# Side-chain choices at a minibinder interface with a GIY-YIG protein

The surface covered by this binder combines strands, helices and loops of a bacterial GIY-YIG domain-containing protein. It offers exposed backbone, a hydrophobic patch and several basic side chains. The binder, a 67-residue minibinder, meets it with its second and third helices and the loop between them.

Target sequence: MFCRDLFVKTYYVYILASKPNGTLYIGVTSDLIRRVYEHKTGAVPGFTKQYGVHRLVYYEMTSDVHTAIEREKQLKKWNRAWKIDLIERTNLDWRDLSDDLSGSPLSRG

Starting binder sequence: MLEELKKKVFSLSKQEQKEFYEEAKIKLLKSGPYSLPDFDINNLTDEEFKYIIDKAVEYYYEFLENQ

Predicted complex (target, then binder):
């Protein structure tokens, strides 16, 4: 059974969207579940609350803080089409991936 | 100048640097579409901590230039 390395921290680079093909926000965090929850509940004042940017449409992980920060900077510099392509490679329908993180009931089939 | 701000922040005690980081996170979130990395700085090596503070200063400097 595969687990994270016990001695390695995990950093997340993530993208929120207001809706499919909507307003995008890029962030980096060491605790994705908490951070997404904060954005969704409005506990984080500012841009994402103001523009309703709450849907988790993409994330990636790394164990290296330097890589995480440089990746966030890289993604911020990408044009919009490249960001959309990145999202759609793994999430064509722009599903809110936080439903998978929060333990949301999946189809009970 | 960015290097002057870095020198100033790194001349502070470690506790003061942590306070700078937390205050910068709040200011950037309240003031616009800027993102400061959201890390648990109490659980970092000294090298990681210095790197994250260095980057926080850069993000904050960019914020000041865009005022």
């Amino acid at each position: 059974m595969f687990c994270r390395d016990l001695f390695v921290k995990t950093y997340y680079v993530y993208i929120l969207a207001s809706k499919p093909n909507g307003t995008l926000y890029i962030g980096v965090t060491s605790d994705l579940i908490r951070r997404v929850y904060e954005h969704k509940t409005g506990a984080v004042p500012g841009f994402t609350k103001q523009y309703g940017v709450h849907r988790l449409v993409y994330y990636e992980m790394t164990s290296d803080v330097h890589t995480a920060i440089e990746r966030e900077k890289q993604l911020k510099k990408w044009n919009r089409a490249w960001k959309i392509d990145l999202i759609e490679r793994t999430n064509l329908d722009w599903r809110d991936l936080s439903d998978d993180l929060s333990g949301s009931p999946l189809s009970r089939g | 100048m960015l290097e002057e701000l870095k020198k100033k922040v790194f001349s502070l005690s470690k506790q003061e640097q942590k306070e700078f980081y937390e205050e910068a996170k709040i200011k950037l979130l309240k003031s616009g579409p800027y993102s400061l990395p959201d890390f648990d700085i109490n659980n970092l090596t000294d090298e990681e901590f210095k790197y994250i503070i260095d980057k926080a200063v850069e993000y904050y400097y960019e914020f000041l230039e865009n005022q």

The binder's loop runs along target V28, T29 and S30, near R34 and R35. Helix 3 lies over target V65, H66 and I69, while helix 2 reaches target V44 and P45.

All structures and binding effects here are computed, with none measured. The candidates form a ranked series of variants, each compared with the baseline, meaning the best design up to that point. Mutations always refer to the binder.

## 1. I52V

I52V is predicted to improve binding. In helix 3, I52 rests against target V65. Valine, one carbon smaller, only grazes target V65 and I69, and binder Y51 also loses its packing on V65. These lighter contacts do not readily explain the gain. V52 is carried forward in the new baseline.

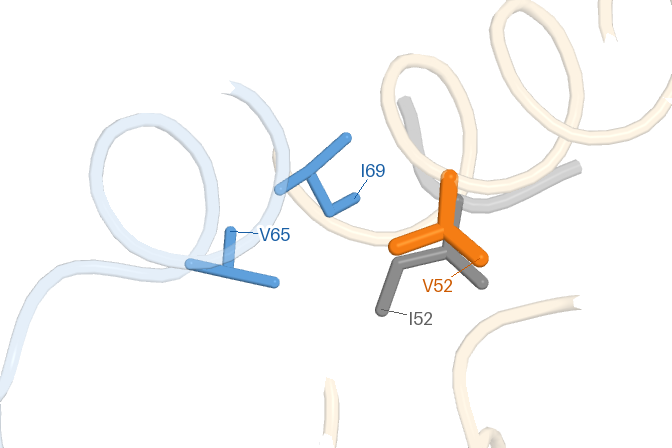
I52V beside target V65 and I69, with the old side chain in gray, the new one in orange and target residues in blue. Only one of the repeated predictions is pictured each time, with dashes for its possible hydrogen bonds; the text follows the consensus of the predictions, so the two can differ.

## 2. Y51S

Y51S comes out behind in the prediction. The baseline tyrosine lies against target H66 and I69 and hydrogen-bonds to E70. The candidate has no reliable modelled pose, but serine is probably too short to replace either the ring's packing or the hydroxyl's reach. Y51 stays.

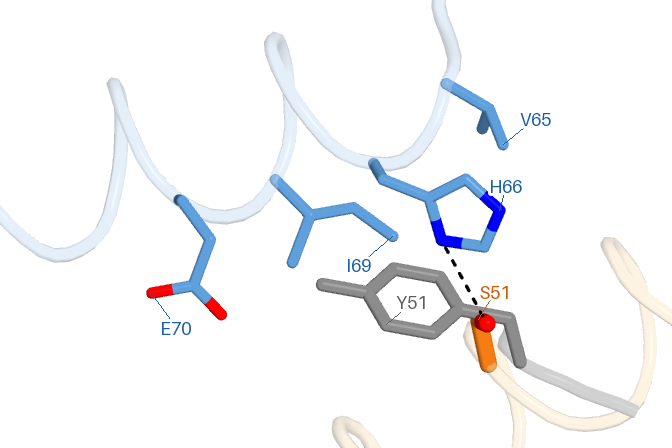
Y51S with target V65, H66, I69 and E70.

## 3. F39V and L44W

Together, F39V and L44W are expected to reduce affinity sharply. From the binder's loop, F39 nestles among target Y11, V28, T29, V65 and I69, while L44 just brushes target K9 and Y11. The candidate cannot be placed with confidence. Valine may underfill the hydrophobic patch, or tryptophan may crowd its edge, and the pair cannot tell us which. Neither is kept.

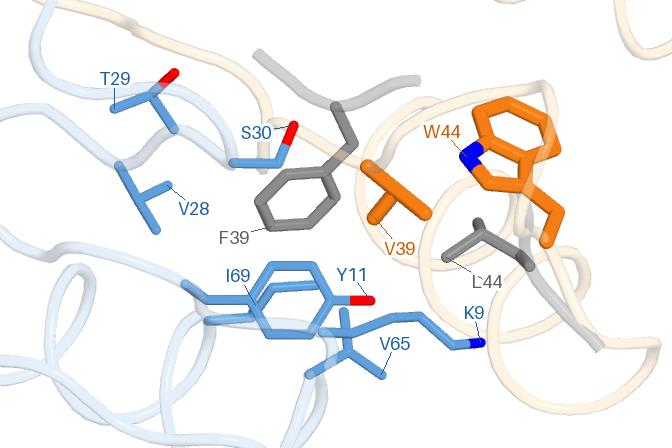
F39V and L44W overlaid on the baseline pose, near target K9, Y11, V28, V65 and I69.

## 4. D38L

D38L is predicted to be highly deleterious. Binder D38 pairs its backbone with those of target V28 and S30, hydrogen-bonds to T29, and forms salt bridges with R34 and R35. Leucine has a similar branched shape but neither charge nor side-chain hydrogen bonding. That plausibly explains the loss, although the candidate's pose is uncertain. The baseline stands.

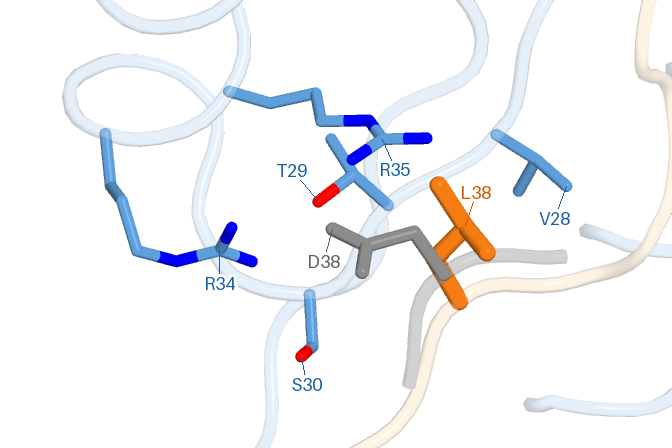
D38L laid onto the baseline pose, with target V28, T29, S30, R34 and R35.

## 5. D38S and Y51R

The candidate carrying D38S and Y51R falls far behind in the prediction. No dependable pose emerges. Serine cannot reproduce the salt bridges to target R34 and R35, and arginine replaces the ring lying on target H66 and I69 with a flexible, charged chain. Either change could be costly, and both are dropped.

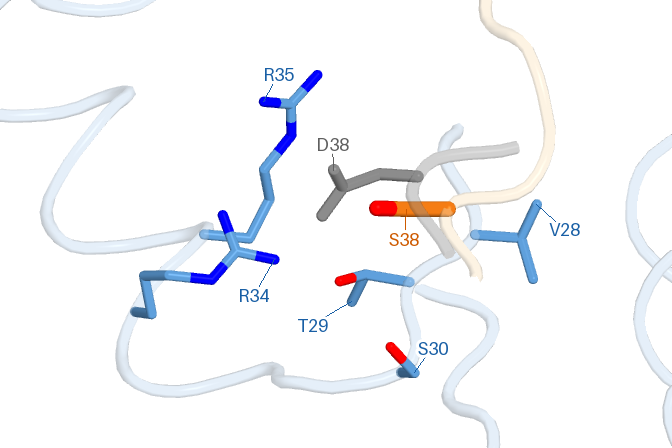
D38S superimposed on the baseline pose beside target T29, R34 and R35.

## 6. F39Y

F39Y is predicted to impair binding severely. It adds only a hydroxyl to the ring that sits among target Y11, V28, V65 and I69. Without a trustworthy pose, we can only infer that this largely nonpolar site lacks the room, or a hydrogen-bond partner, for that group. The baseline is unchanged.

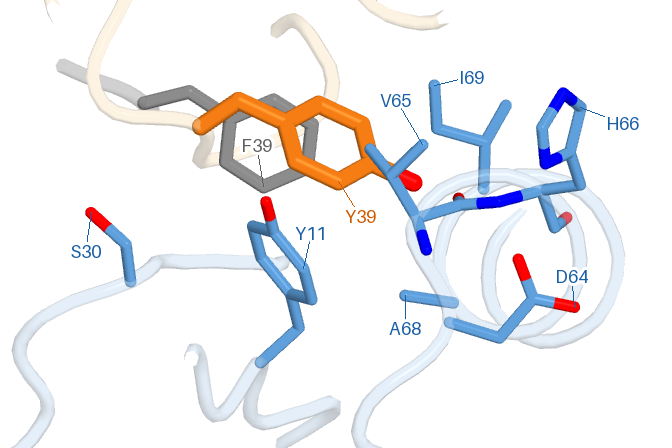
F39Y placed on the baseline pose, among target residues including Y11, V65, A68 and I69.

## 7. D38Q

D38Q is expected to reduce affinity. Glutamine can still form hydrogen bonds, but it is longer than aspartate and neutral, so it cannot make salt bridges to target R34 and R35. This is a likely cause, though the new contacts are unresolved. The mutation is not adopted.

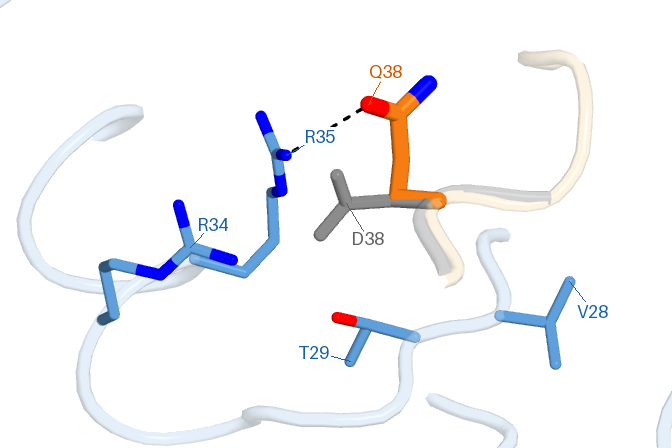
D38Q near target V28, T29, R34 and R35.

## 8. P33R and Y51R

Combining P33R with Y51R is predicted to be very harmful. In the baseline, P33 rests on target F47, and Y51 engages target H66, I69 and E70. The arginines give no reliable pose. Lost packing, a looser loop or extra positive charge near a basic surface could each contribute. Neither mutation is tested alone, so the blame cannot be assigned, and neither is kept.

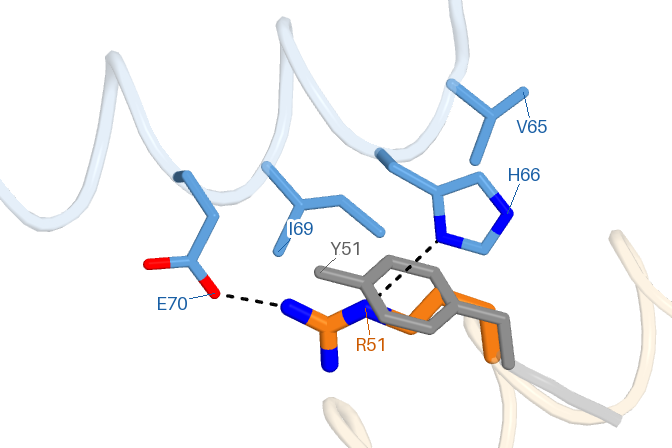
Y51R alongside target V65, H66, I69 and E70.

## 9. P33W and D38Q

With P33W and D38Q, the design comes out far behind in the prediction. D38Q alone has a smaller penalty against the same baseline, which suggests that P33W adds to the damage. Tryptophan may fit poorly where proline meets target F47, or the loop may miss proline's rigidity, but the pose is too uncertain to say. The baseline holds.

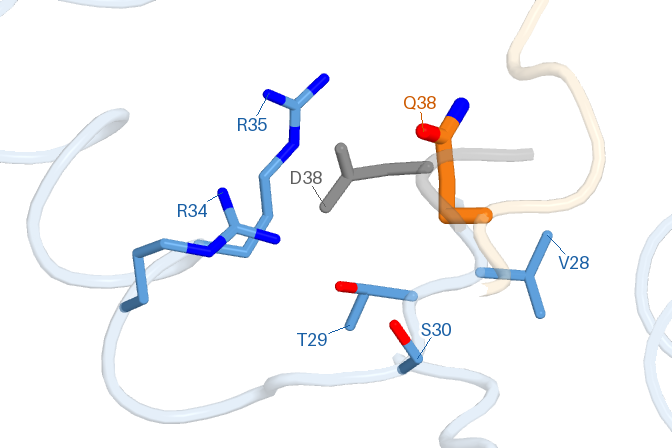
D38Q mapped onto the baseline pose, with target V28, T29, S30, R34 and R35.

## 10. F39L

F39L is expected to enhance affinity. Leucine keeps the packing on target Y11 and V65 but gives up that on V28, T29 and I69. Binder D38 also loses a backbone hydrogen bond to target T29, so the contacts alone do not account for the gain. Set beside F39Y, the result suggests that a compact, wholly nonpolar side chain fits more comfortably. L39 joins V52 in the baseline.

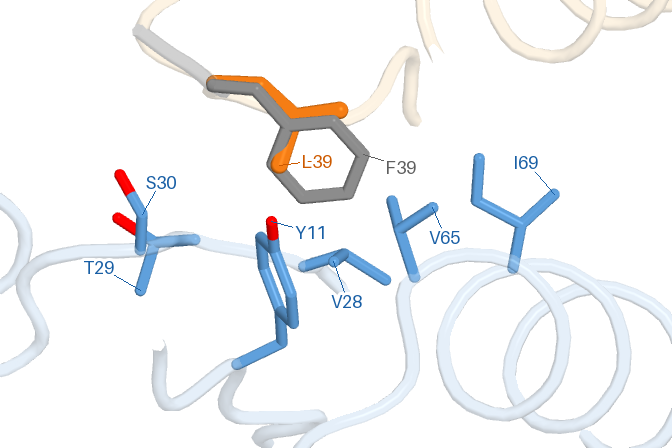
F39L among target Y11, V28, T29, S30, V65 and I69.

## 11. D38T

D38T is predicted to impair binding greatly. Threonine could in principle hydrogen-bond to target T29, as aspartate does, but it offers no charge to R34 and R35. Its placement is not reliably modelled, yet being small and polar appears insufficient here. D38 is retained.

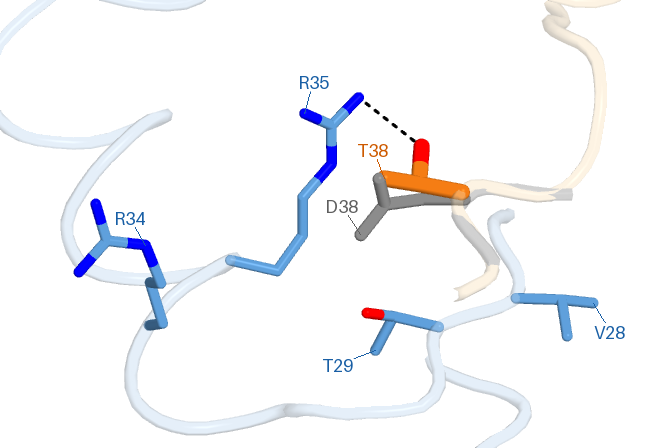
D38T next to target V28, T29, R34 and R35.

## 12. D38F and E48Y

The pairing of D38F and E48Y is predicted to be strongly deleterious. Both swap an acid for an aromatic ring. D38 pairs with target R34 and R35, while binder E48 forms a salt bridge with target K9 and leans on V65. Losing these charge pairs is a reasonable explanation, though the candidate has no settled pose and the effects cannot be separated. Both acids stay.

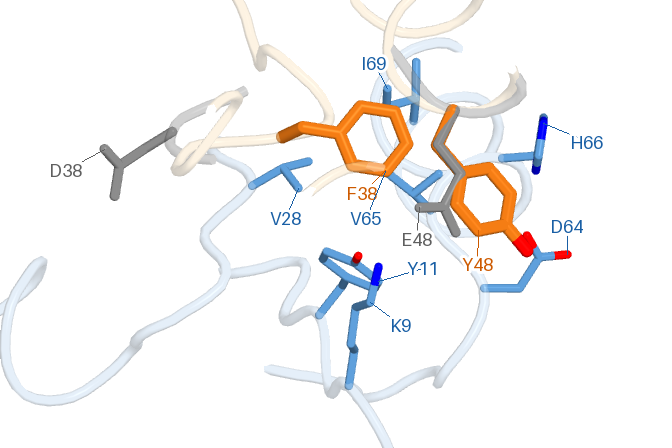
D38F and E48Y overlaid on the baseline pose, with target residues including K9, Y11, V28 and V65.

## 13. D38K

A large drop in affinity is expected from D38K. The mutation reverses the charge facing target R34 and R35, presumably turning attraction into repulsion. No convincing pose is available to check this, and the baseline remains as it is.

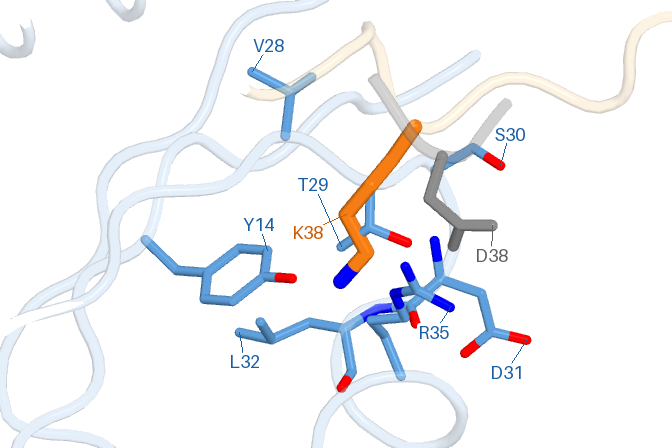
D38K set on the baseline pose near target V28, T29, S30 and R35.

## 14. D38R and E47H

D38R with E47H comes out far behind in the prediction. Binder E47 has no persistent target contact in this baseline, whereas D38R brings a positive charge toward target R34 and R35. By analogy with D38K, it is the likelier cause, but it is not isolated and the bound arrangement is uncertain. Neither mutation is carried forward.

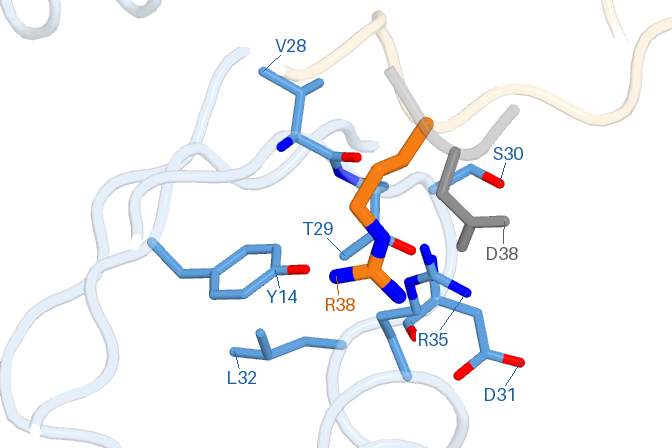
D38R superimposed on the baseline pose, beside target V28, T29, S30 and R35.

## 15. Y34P and N43D

Y34P and N43D together are predicted to be roughly neutral. Binder Y34 lies against target K76, which proline only skims. Meanwhile, the faint contact of N43 with target K9 becomes a backbone hydrogen bond with D43. A small loss and a small gain may cancel, or neither may matter much. The baseline keeps Y34 and N43.

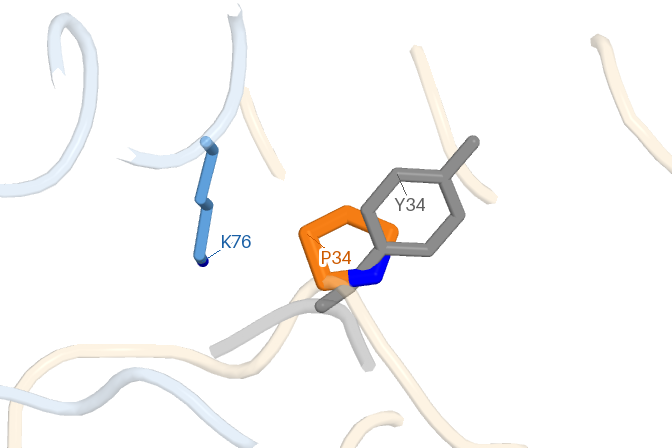
Y34P beside target K76.

## 16. E48L and E62N

E48L plus E62N is predicted to be very harmful. L48 loses the salt bridge to target K9 and makes only glancing contact with target V65 and H66. N62 loses the light touch that E62 has on target K76. Binder D38 and D40 gain backbone hydrogen bonds to target T29 and S30, respectively, apparently without compensating. Removing acids near target lysines may explain the result, with each mutation's share unknown. Both are set aside.

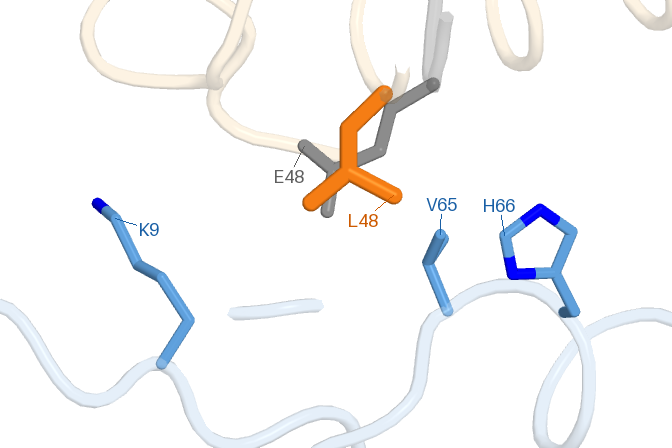
E48L with target K9, V65 and H66.

## 17. K25Y and Y59Q

K25Y and Y59Q together are predicted to improve binding greatly. In helix 2, K25 has no lasting target contact, while the new tyrosine hydrogen-bonds to target R35. Nearby, binder L29 gains packing on target P45. In helix 3, Y59 hydrogen-bonds to target E72 and rests on E72 and K73, whereas Q59 merely brushes target K76.

The new contacts, and the removal of a positive charge near an arginine, make K25Y a tempting explanation, but the credit belongs to the pair. Both enter the baseline.

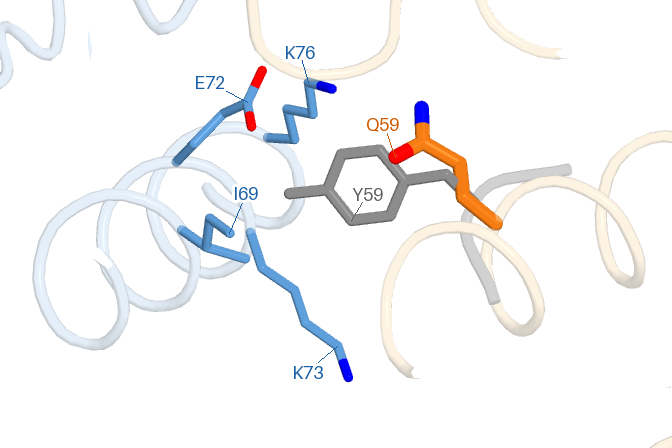
Y59Q near target I69, E72, K73 and K76.

## 18. Y25E and D38Y

Y25E combined with D38Y is expected to reduce affinity steeply. In this baseline, binder Y25 hydrogen-bonds to target R35, while D38 lies against that arginine and keeps its salt bridge to target R34. Both side chains are replaced, and the candidate's pose is unreliable. An acid at position 25 does not appear to rescue the loss of one at 38. The baseline stands.

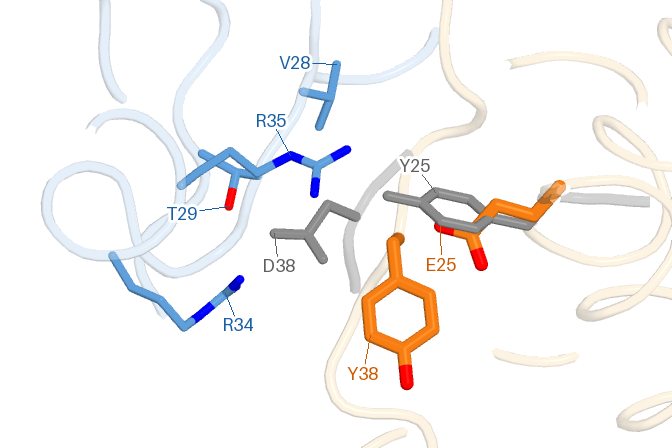
D38Y and Y25E laid onto the baseline pose, with target V28, T29, R34 and R35.

## 19. D38Q and D40H

The prediction puts D38Q with D40H far behind. Q38 preserves the backbone pairing with target V28 and S30 and the hydrogen bond to T29, but loses the R34 salt bridge and the packing on T29. H40 packs against target S30 and makes a backbone hydrogen bond to it, where D40 has only slight contact. Elsewhere, binder V52 gains packing on target I69, while binder P37 and L39 lose theirs on target I69 and V65, respectively.

Hydrogen bonds seemingly cannot make up for the loop's lost charge and packing, though the two mutations are not separated on this baseline. Neither is kept.

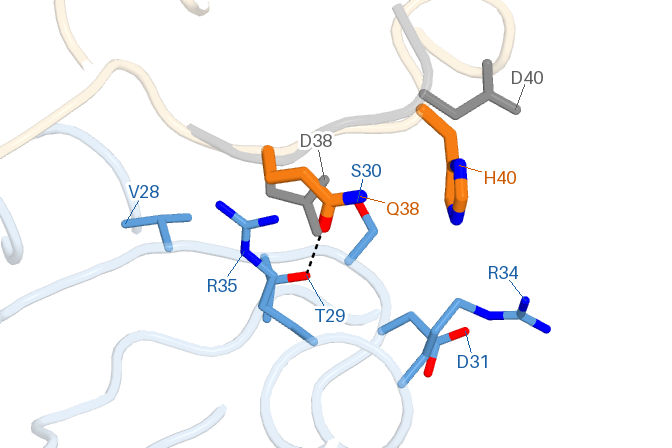
D38Q and D40H with target V28, T29, S30, D31, R34 and R35.

## What this target wants from a binder

The best design overall is candidate 17, which carries K25Y, F39L, I52V and Y59Q. Its interface is confidently modelled, and it is predicted to bind far better than the start.

Final binder sequence: MLEELKKKVFSLSKQEQKEFYEEAYIKLLKSGPYSLPDLDINNLTDEEFKYVIDKAVEQYYEFLENQ

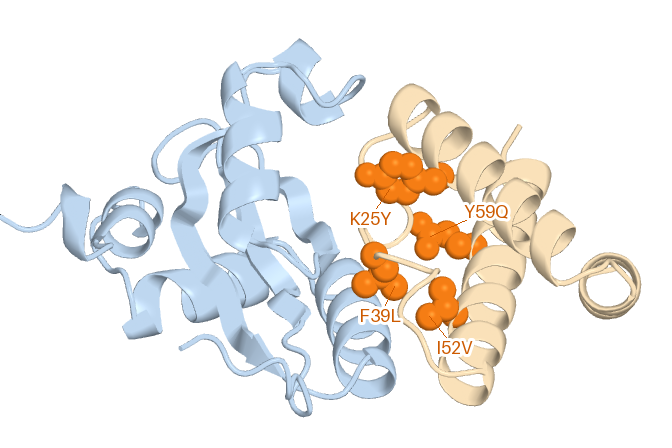
The whole final complex, with the target in pale blue, the binder in pale orange and side chains that differ from the start as orange spheres.

The predictions most consistently favor aspartate at binder position 38. There the backbone pairs with target V28 and S30, while a short, acidic side chain engages T29 and the R34 and R35 pair. Every candidate that replaces it falls behind, whether the substitute is nonpolar, polar, aromatic or basic.

On the hydrophobic patch around target Y11, V65 and I69, the predictions favor moderately sized nonpolar groups: leucine over phenylalanine at binder position 39, and valine over isoleucine at 52. Tyrosine at 39 is best avoided, and further trimming is unsupported, since valine there appears only in an unfavorable pair. At binder position 51, tyrosine is preferred, with its ring on target H66 and I69 and a hydrogen bond to E70.

Around this core, the favored binder keeps P33 against target F47 and acidic E48 beside target K9, and combines Y25, which reaches target R35, with Q59. The evidence for these positions comes only from paired mutations. Overall, the predictions favor keeping acids opposite the target's basic residues, and disfavor adding positive charge there or a polar group within the hydrophobic patch.